A binder for this site on PqqD, the coenzyme PQQ synthesis protein D from Streptomyces, has to deal with several kinds of chemistry at once. A strand edge offers backbone hydrogen bonds, aromatic and aliphatic side chains lie beside it, and a neighbouring helix carries both acidic and basic residues. The problem is to cover the nonpolar surface while leaving the polar groups with suitable partners.

The target sequence was: MAFRLHRHVTAVTTDTGMVILDERTGGYFELNGTGSATLTALLNGASQEEAVHRLTAGTDATPAQAAADVNAFLADLARRGLGSLA

The starting nanobody was: QVQLVESGGGLVQAGGSLRLACIASGRSISIKVIAWFRQAPGKEREFVAAIVATGYLMYYGESVKGRFTISRDNAKNTVYLQMNRLKPEDTAVYFCAATSEDIDPLDDPEEYLFWGQGTQVTVSS

This is the structural model for those sequences.
């Protein structure tokens, strides 16, 4: 399963993370560095398991907590109309 | 049973910066969204910024984008609002708000269940 941004959504990597613009609504969102890295990995075809592994590296987060965070993150993006699982 | 306490308000010169903090106590583990709203005298409450519980995704009001940054300290139950390049128009009481529901839109104050008492920010020219 791959995650994809919708065609009206523009994402631009920045030094501190990522800016996401919804060109239909004018909505302006930001991702922090962790969110940016996670989304970039998923857009490049990483599995959710790979994203969980990256989130737990160098942190005290458990794999279960990281999986919940990735799921919540993807659900938030989908809820905002920014992307979907394909 | 969630109490939100704001701090960091005060008087600052135009062009200056302030950092507000919102500390949640007695909190439910299901808090999903935390946001800042502001209200100037005689005006409607205005959305400022929101951060989802994971801390990864932030959303900003039109009047503050590029100037304000919302963030969360995962080690503490604290959400911050960094306000840069302040203008007299930013003068208001700033409220922290939270909800345990996945809400859409993020900028509707009626979607938020818990509210702090507010902290005054005054920007002088």
């Amino acid at each position: 399963m791959a995650f994809r941004l919708h065609r009206h959504v523009t994402a631009v990597t920045t030094d501190t993370g990522m800016v996401i613009l919804d060109e239909r609504t004018g909505g302006y969102f930001e991702l922090n560095g962790t969110g940016s890295a996670t989304l970039t990995a998923l857009l490049n075809g990483a599995s959710q398991e790979e994203a969980v592994h990256r989130l737990t590296a160098g942190t005290d987060a458990t794999p279960a907590q990281a999986a919940a965070d990735v799921n919540a993150f993807l659900a938030d993006l989908a809820r905002r109309g920014l992307g979907s699982l394909a | 049973q969630v109490q939100l306490v704001e701090s960091g308000g005060g008087l600052v010169q135009a062009g200056g910066s302030l950092r507000l903090a919102c500390i949640a106590s007695g909190r439910s583990i299901s808090i999903k969204v935390i946001a800042w709203f502001r209200q100037a005298p005689g005006k409607e409450r205005e959305f400022v910024a929101a951060i989802v519980a994971t801390g990864y995704l932030m959303y900003y009001g039109e009047s503050v984008k590029g100037r304000f940054t919302i963030s969360r300290d995962n080690a503490k139950n604290t959400v911050y609002l960094q306000m840069n390049r302040l203008k007299p128009e930013d003068t208001a009481v700033y409220f922290c708000a939270a909800t345990s529901e996945d809400i859409d839109p993020l900028d509707d104050p009626e979607e938020y269940l818990f509210w702090g008492q507010g902290t005054q920010v005054t920007v002088s020219s």

Residues are numbered sequentially along each chain, without an antibody numbering scheme. All structures and outcomes here were predicted computationally, and none was tested by experiment.

In the starting design, the nanobody's CDR2 ran along the target's strand, with Tyr56 and Met58 forming backbone hydrogen bonds to target Asn32 and Glu30. Framework residues Tyr60 and Lys65 rested against target Tyr28, while CDR3 met target Arg79 and Arg80 on the helix. Each trial made one mutation in the nanobody and was compared with the running best, initially this design.

Trial 1 was Y59H, in CDR2, and predicted affinity decreased. Tyr59 had lain against target Gly27, Tyr28 and Phe29. With histidine, the model could not place the nanobody reliably, so there were no new contacts to read. A smaller, more polar ring probably covered this aromatic stretch less well.

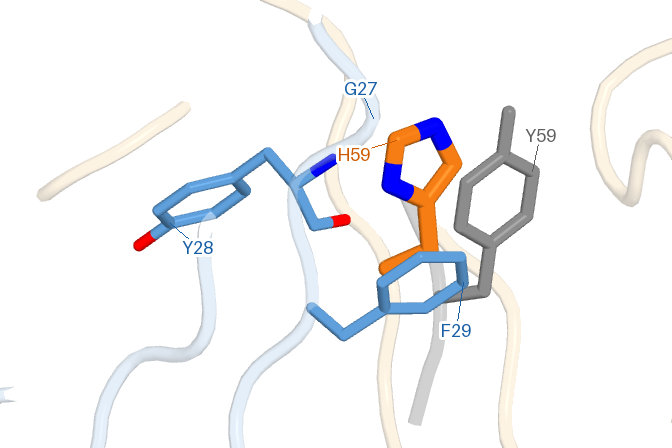
Y59H beside target Gly27, Tyr28 and Phe29, with the old side chain in gray, the new one in orange and the target's residues in blue. In every panel, a dashed line is a polar contact in that particular model; some don't hold up in repeat predictions, and the text doesn't count them.

Trial 2, V52N in CDR2, left the nanobody less likely to bind, by the model. Val52 had touched target Asp76, and the variant had no dependable docked structure. Asparagine could in principle hydrogen bond to an aspartate, but nonpolar contact may have been worth more here.

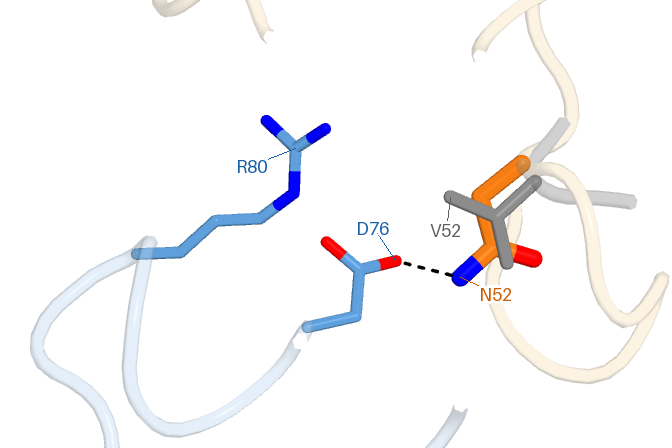
V52N with target Asp76 and Arg80.

In trial 3, the CDR2 mutation L57S decreased predicted affinity. Leu57 had sat among target Phe29, Leu31 and Leu77, a hydrophobic patch spanning strand and helix. The serine variant's position was uncertain, and a short, polar side chain would presumably have left that patch poorly covered.

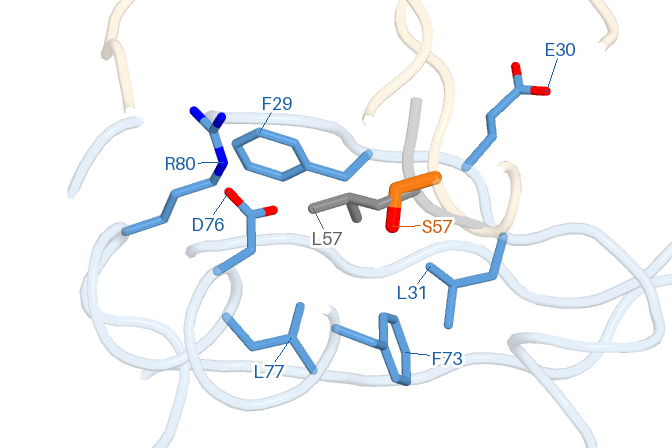
L57S with target residues including Phe29, Leu31 and Leu77.

Trial 4 was Y56R, in CDR2, and predicted affinity stayed about the same. Tyr56 had touched target Thr34, Gly35, Asp69 and Phe73. Arginine kept Gly35, Phe73 and the backbone bond to Asn32, and also leaned on Asn32, but it lost Thr34 and Asp69. Nanobody Asp104 also lost touch with target Arg79. No salt bridge to Asp69 appeared, so arginine's aliphatic stem may simply have stood in for the ring.

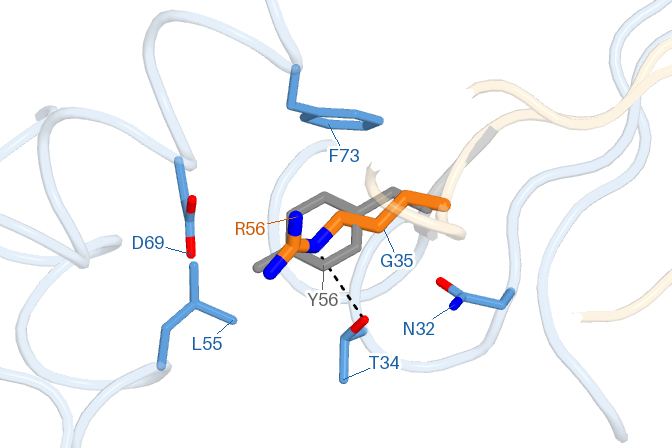
Y56R with target Asn32, Thr34, Gly35, Asp69 and Phe73.

With I103Y in CDR3, trial 5 gave a design about as likely to bind as before, by the model. Ile103 had made a backbone hydrogen bond to target Arg80, whereas tyrosine only grazed that residue. Nanobody Asp102 gained a salt bridge to Arg80, which may have offset the loss.

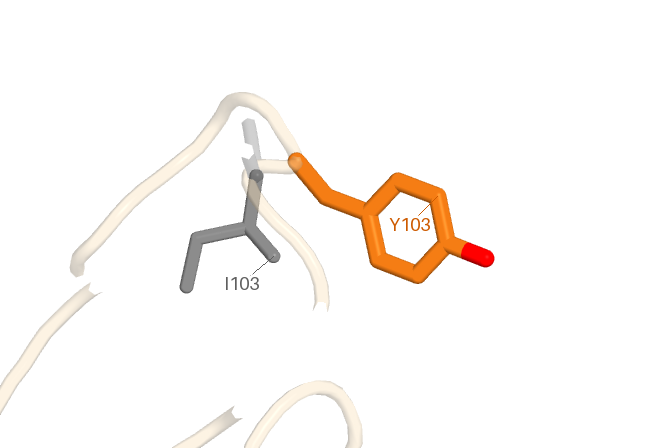
I103Y, with no target residue near enough to be drawn.

Trial 6, D104Y in CDR3, made little difference to predicted affinity. Asp104 had touched target Arg79 and formed a salt bridge with Arg80. Tyrosine just rested against Arg80, and nanobody Tyr56 lost its contact with target Gly35. That salt bridge therefore seemed dispensable, at least with a ring in its place.

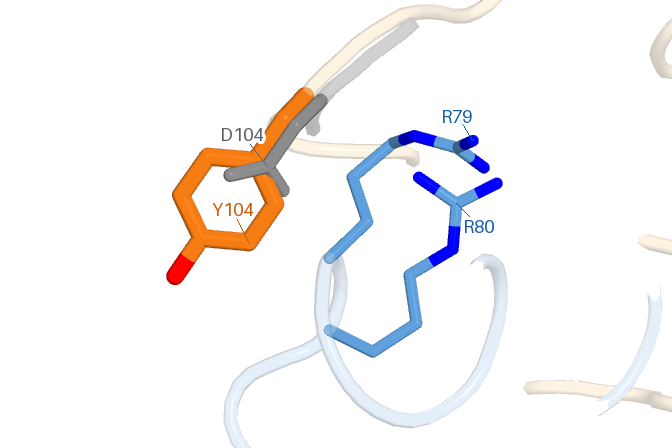
D104Y with target Arg79 and Arg80.

Trial 7 was M58I, in CDR2, and predicted affinity decreased sharply. Met58 had paired its backbone with target Glu30 and lain against Glu30 and Asn32. The isoleucine variant could not be docked with any certainty. Branching next to the backbone may have crowded the pairing, or the shorter side chain may have lacked methionine's reach.

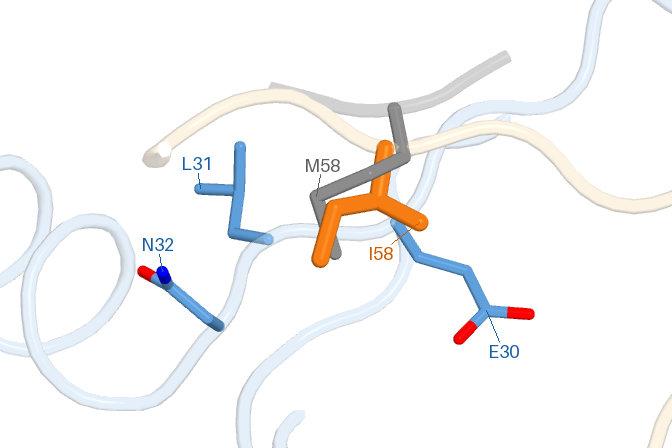
M58I with target Glu30, Leu31 and Asn32.

In trial 8, L57I in CDR2 made binding less likely, by the model. Leucine's contacts with target Phe29, Leu31 and Leu77 gave way to an unreliable placement. Isoleucine has the same size and similar hydrophobicity, so the patch appeared to be sensitive to where the side chain branched.

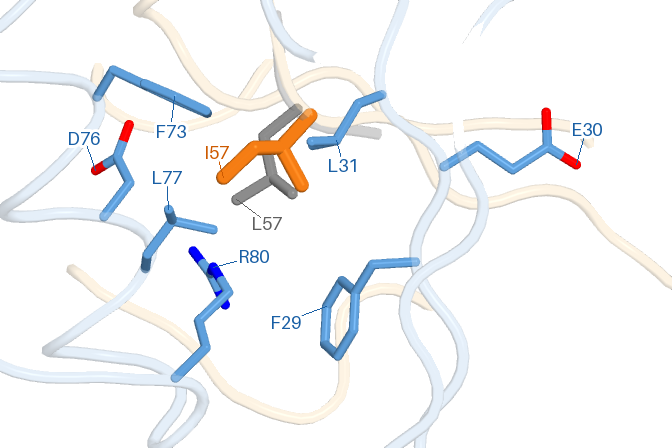
L57I with target residues including Phe29, Leu31, Phe73 and Leu77.

Trial 9 was G55A, in CDR2, and the predicted affinity fell. Gly55 had made a backbone hydrogen bond to target Asn32, and the model found no convincing arrangement with alanine. Glycine can adopt backbone angles that strain other residues, and the loop may have relied on that.

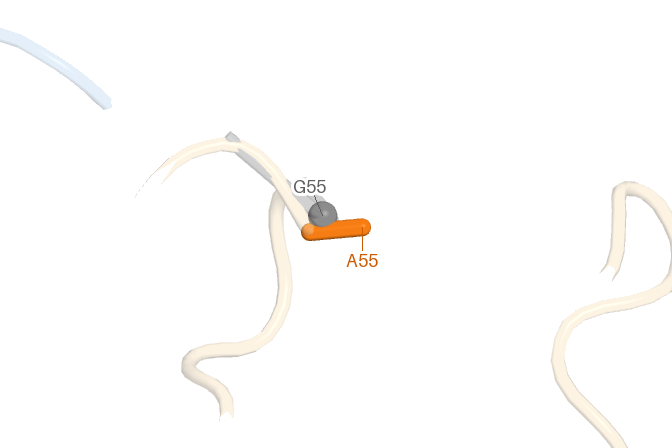
G55A, with no target residue close enough to appear.

Trial 10, D102W in CDR3, left the nanobody much less likely to bind, by the model. Asp102 had touched target Arg79 and formed a salt bridge with it, while sitting near the like charge of target Asp76. Tryptophan removed that acid and added considerable bulk, and the complex became uncertain. Any relief from repulsion was apparently outweighed by the lost ion pair, poor fit or both.

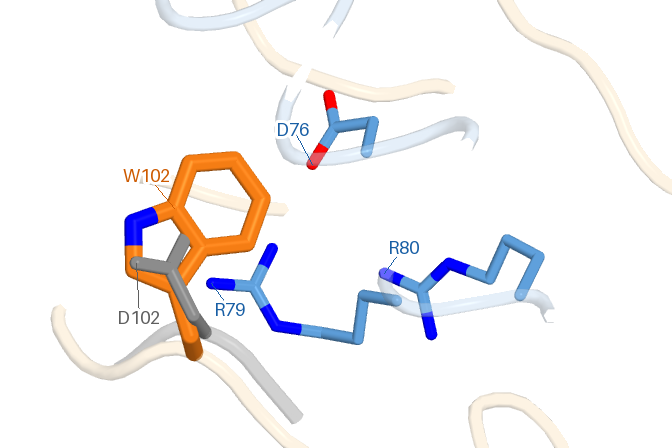
D102W, laid onto the earlier design's pose, with target Asp76, Arg79 and Arg80.

Trial 11 was Y56M, in CDR2, and predicted affinity increased greatly. Methionine retained tyrosine's backbone bond to target Asn32 and its contacts with Thr34, Gly35 and Phe73. It gave up Asp69 and settled against Asn32 as well. A flexible, uncharged chain probably fitted this surface better than a rigid ring, and without arginine's charge. Y56M was carried forward as the running best.

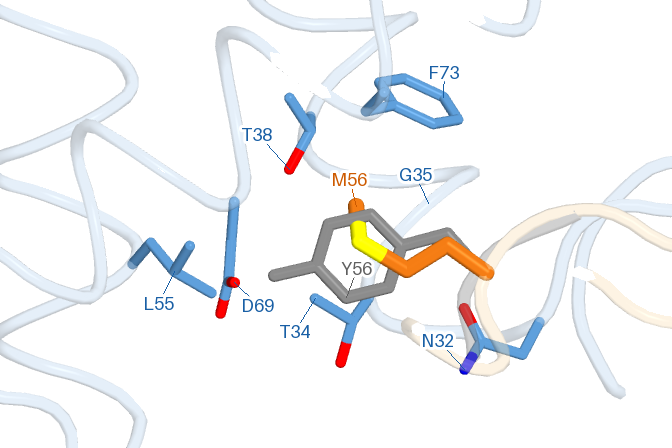
Y56M with target Asn32, Thr34, Gly35, Asp69 and Phe73.

In trial 12, V52G in CDR2 decreased predicted affinity. Glycine scarcely reached target Asp76, which valine had covered. Elsewhere, nanobody Met56 picked up target Asp69, Leu57 regained target Leu77 (which it did not touch in the running best), and Asp102 no longer sat close to Asp76. Those shifts apparently could not make up for the missing side chain.

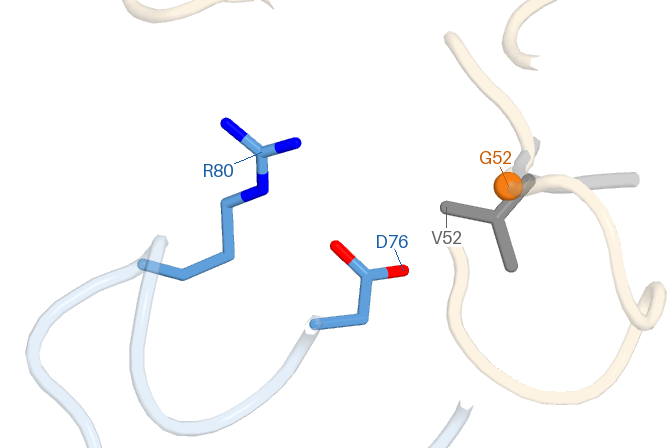
V52G with target Asp76 and Arg80.

Trial 13 was M56T, in CDR2, and binding became far less likely, by the model. Threonine kept the backbone bond to target Asn32 and still touched Asn32 and Phe73, but it lost Thr34 and Gly35. It was probably too short to reach the start of that helix.

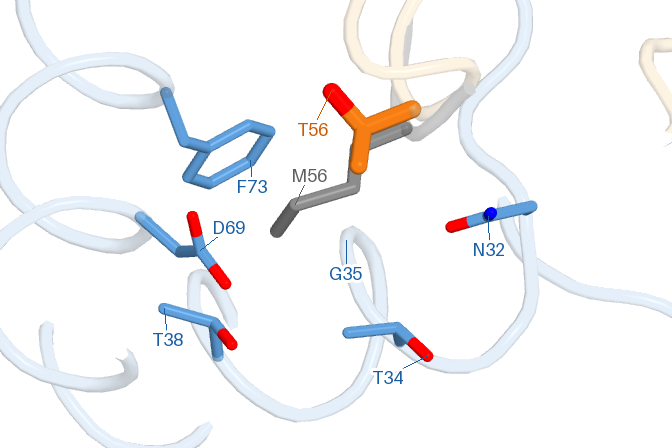
M56T with target Asn32, Thr34, Gly35 and Phe73.

With L57V in CDR2, trial 14 brought a large decrease in predicted affinity. In the running best, Leu57 touched target Phe29, Leu31 and Asp76, whereas the valine variant had no trustworthy placement. Taken with serine and isoleucine, this suggested a need for both leucine's length and its shape.

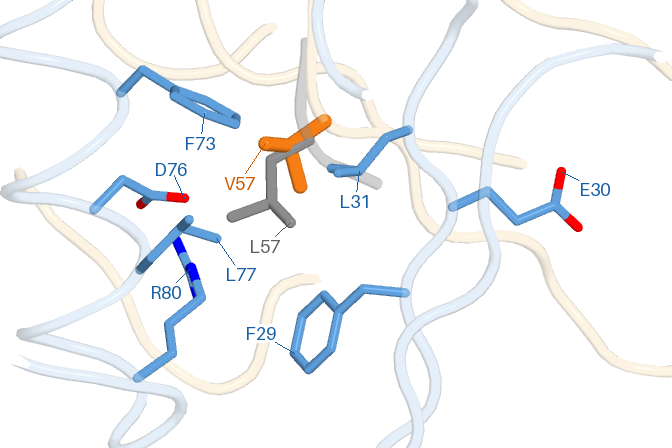
L57V with target residues including Phe29, Leu31, Asp76 and Leu77.

Trial 15, V52D in CDR2, made the nanobody much less likely to bind, by the model. The docking was too uncertain to show what replaced valine's contact with target Asp76. Charge repulsion was a plausible cause, since the mutation would have put an acid beside Asp76, which already had nanobody Asp102 nearby.

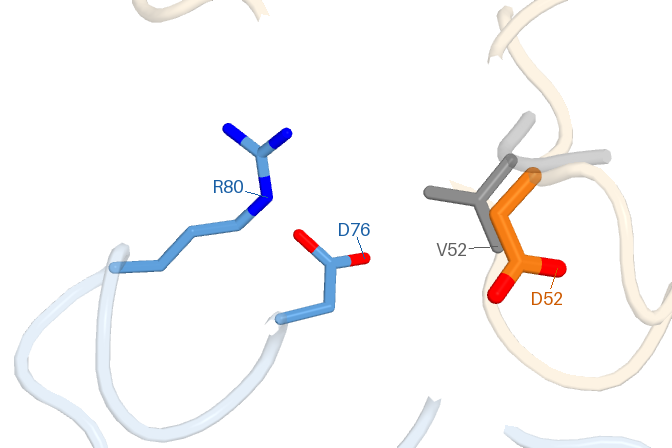
V52D with target Asp76 and Arg80.

Trial 16 was G55Y, in CDR2, and predicted affinity dropped steeply. The backbone hydrogen bond to target Asn32 survived, but the ring added no contact of its own. Nanobody Thr54 and Met56 gained contacts with target Ala72 and Asp69, respectively, while Leu57 lost Asp76. These changes did not clearly explain the drop, though loop strain would fit both this result and alanine's.

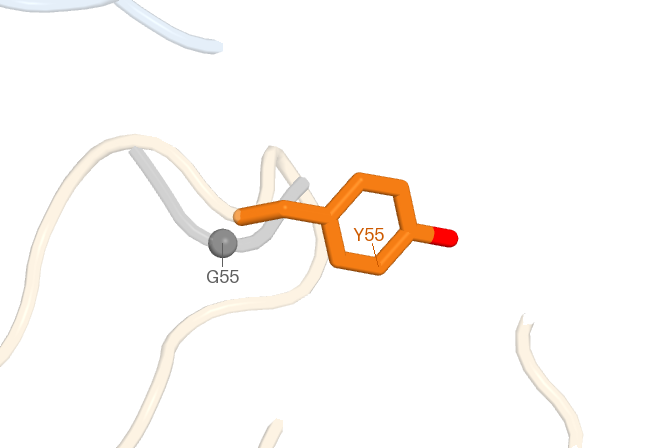
G55Y, with no target residue within drawing range.

In trial 17, the CDR3 mutation I103L lowered predicted affinity. Leucine made the same backbone hydrogen bond to target Arg80 as isoleucine had. The contacts offered no explanation, particularly as tyrosine had been tolerated here earlier.

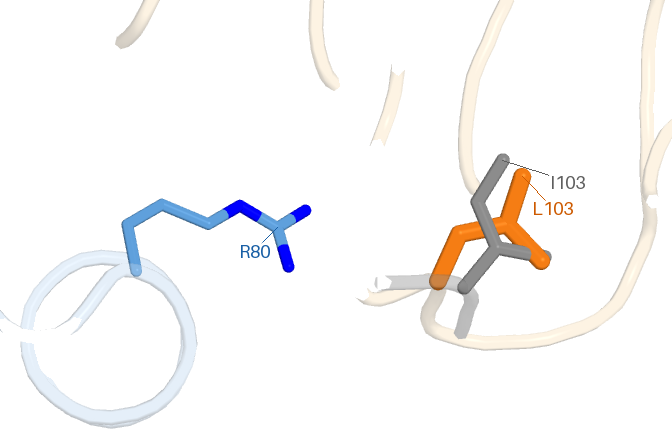
I103L with target Arg80.

Trial 18 was M56F, in CDR2, and the design was far less likely to bind, by the model. Phenylalanine restored the pattern seen with tyrosine, touching target Thr34, Gly35, Asp69 and Phe73. It kept the backbone bond to Asn32 but no longer lay against that residue, and nanobody Leu57 lost target Asp76. Methionine's advantage thus seemed to come from shape and flexibility as well as nonpolar character.

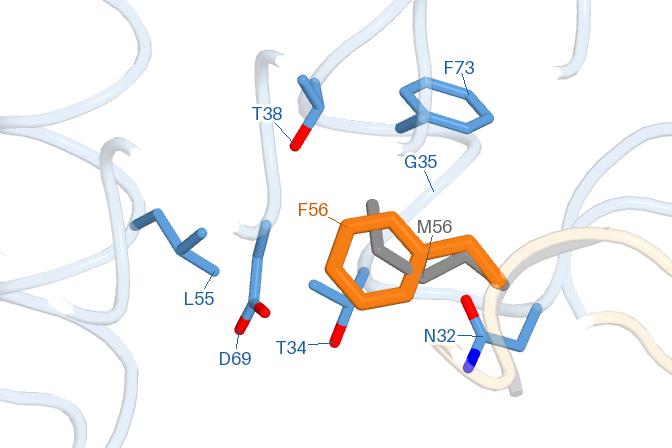
M56F with target Asn32, Thr34, Gly35, Asp69 and Phe73.

Trial 19, V52M in CDR2, increased predicted affinity. Like valine, methionine rested on target Asp76, and the changes appeared around it. Nanobody Leu57 regained target Leu77, while Asp102 gained a backbone hydrogen bond to target Arg79 and a salt bridge with Arg80, and was no longer close to Asp76. Glycine had also restored Leu77 and eased that repulsion, so the gain probably involved keeping Asp76 covered while CDR3 engaged the arginines more fully. V52M was kept.

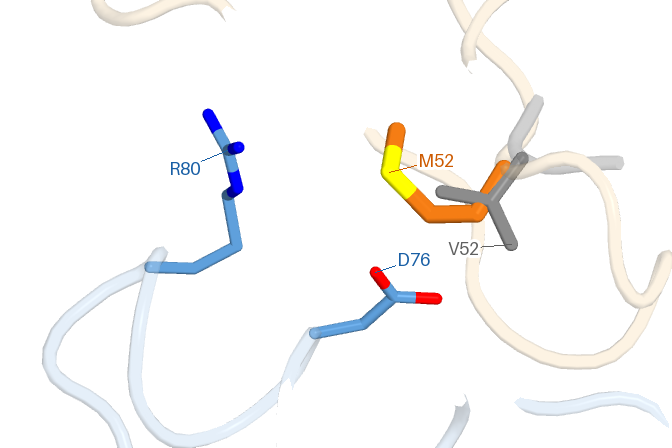
V52M with target Asp76 and Arg80.

The overall best design was V52M/Y56M, which had a confidently modelled interface and was far more likely to bind than the starting nanobody, by the model.

Its sequence was: QVQLVESGGGLVQAGGSLRLACIASGRSISIKVIAWFRQAPGKEREFVAAIMATGMLMYYGESVKGRFTISRDNAKNTVYLQMNRLKPEDTAVYFCAATSEDIDPLDDPEEYLFWGQGTQVTVSS

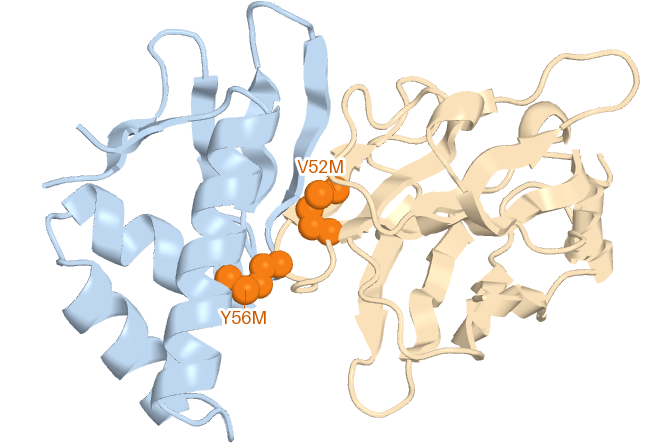
The whole final complex, with the target in pale blue, the nanobody in pale orange and the side chains changed from the start as orange spheres.

For this target, the predictions favored an interface built on backbone pairing, with nanobody Met56, Met58 and Tyr60 bonded to target Asn32, Glu30 and Tyr28 in the final model. Around that pairing they favored a long, flexible, uncharged side chain at nanobody position 56, against target Thr34, Gly35 and Phe73, and another at 52, over target Asp76. They preferred glycine at 55, leucine at 57 in the patch formed by target Phe29, Leu31 and Leu77, unbranched methionine at 58, and tyrosine at 59 beside target Phe29. In CDR3 they favored an acid at 102, facing target Arg79 and Arg80, while 103 and 104 each tolerated tyrosine.

The predictions argued against polar, acidic or absent side chains at 52, alanine or tyrosine at 55, and rings or a short side chain in place of Met56. They also disfavored a bulky replacement for Asp102, and even conservative-looking swaps at 57, 58, 59 and 103.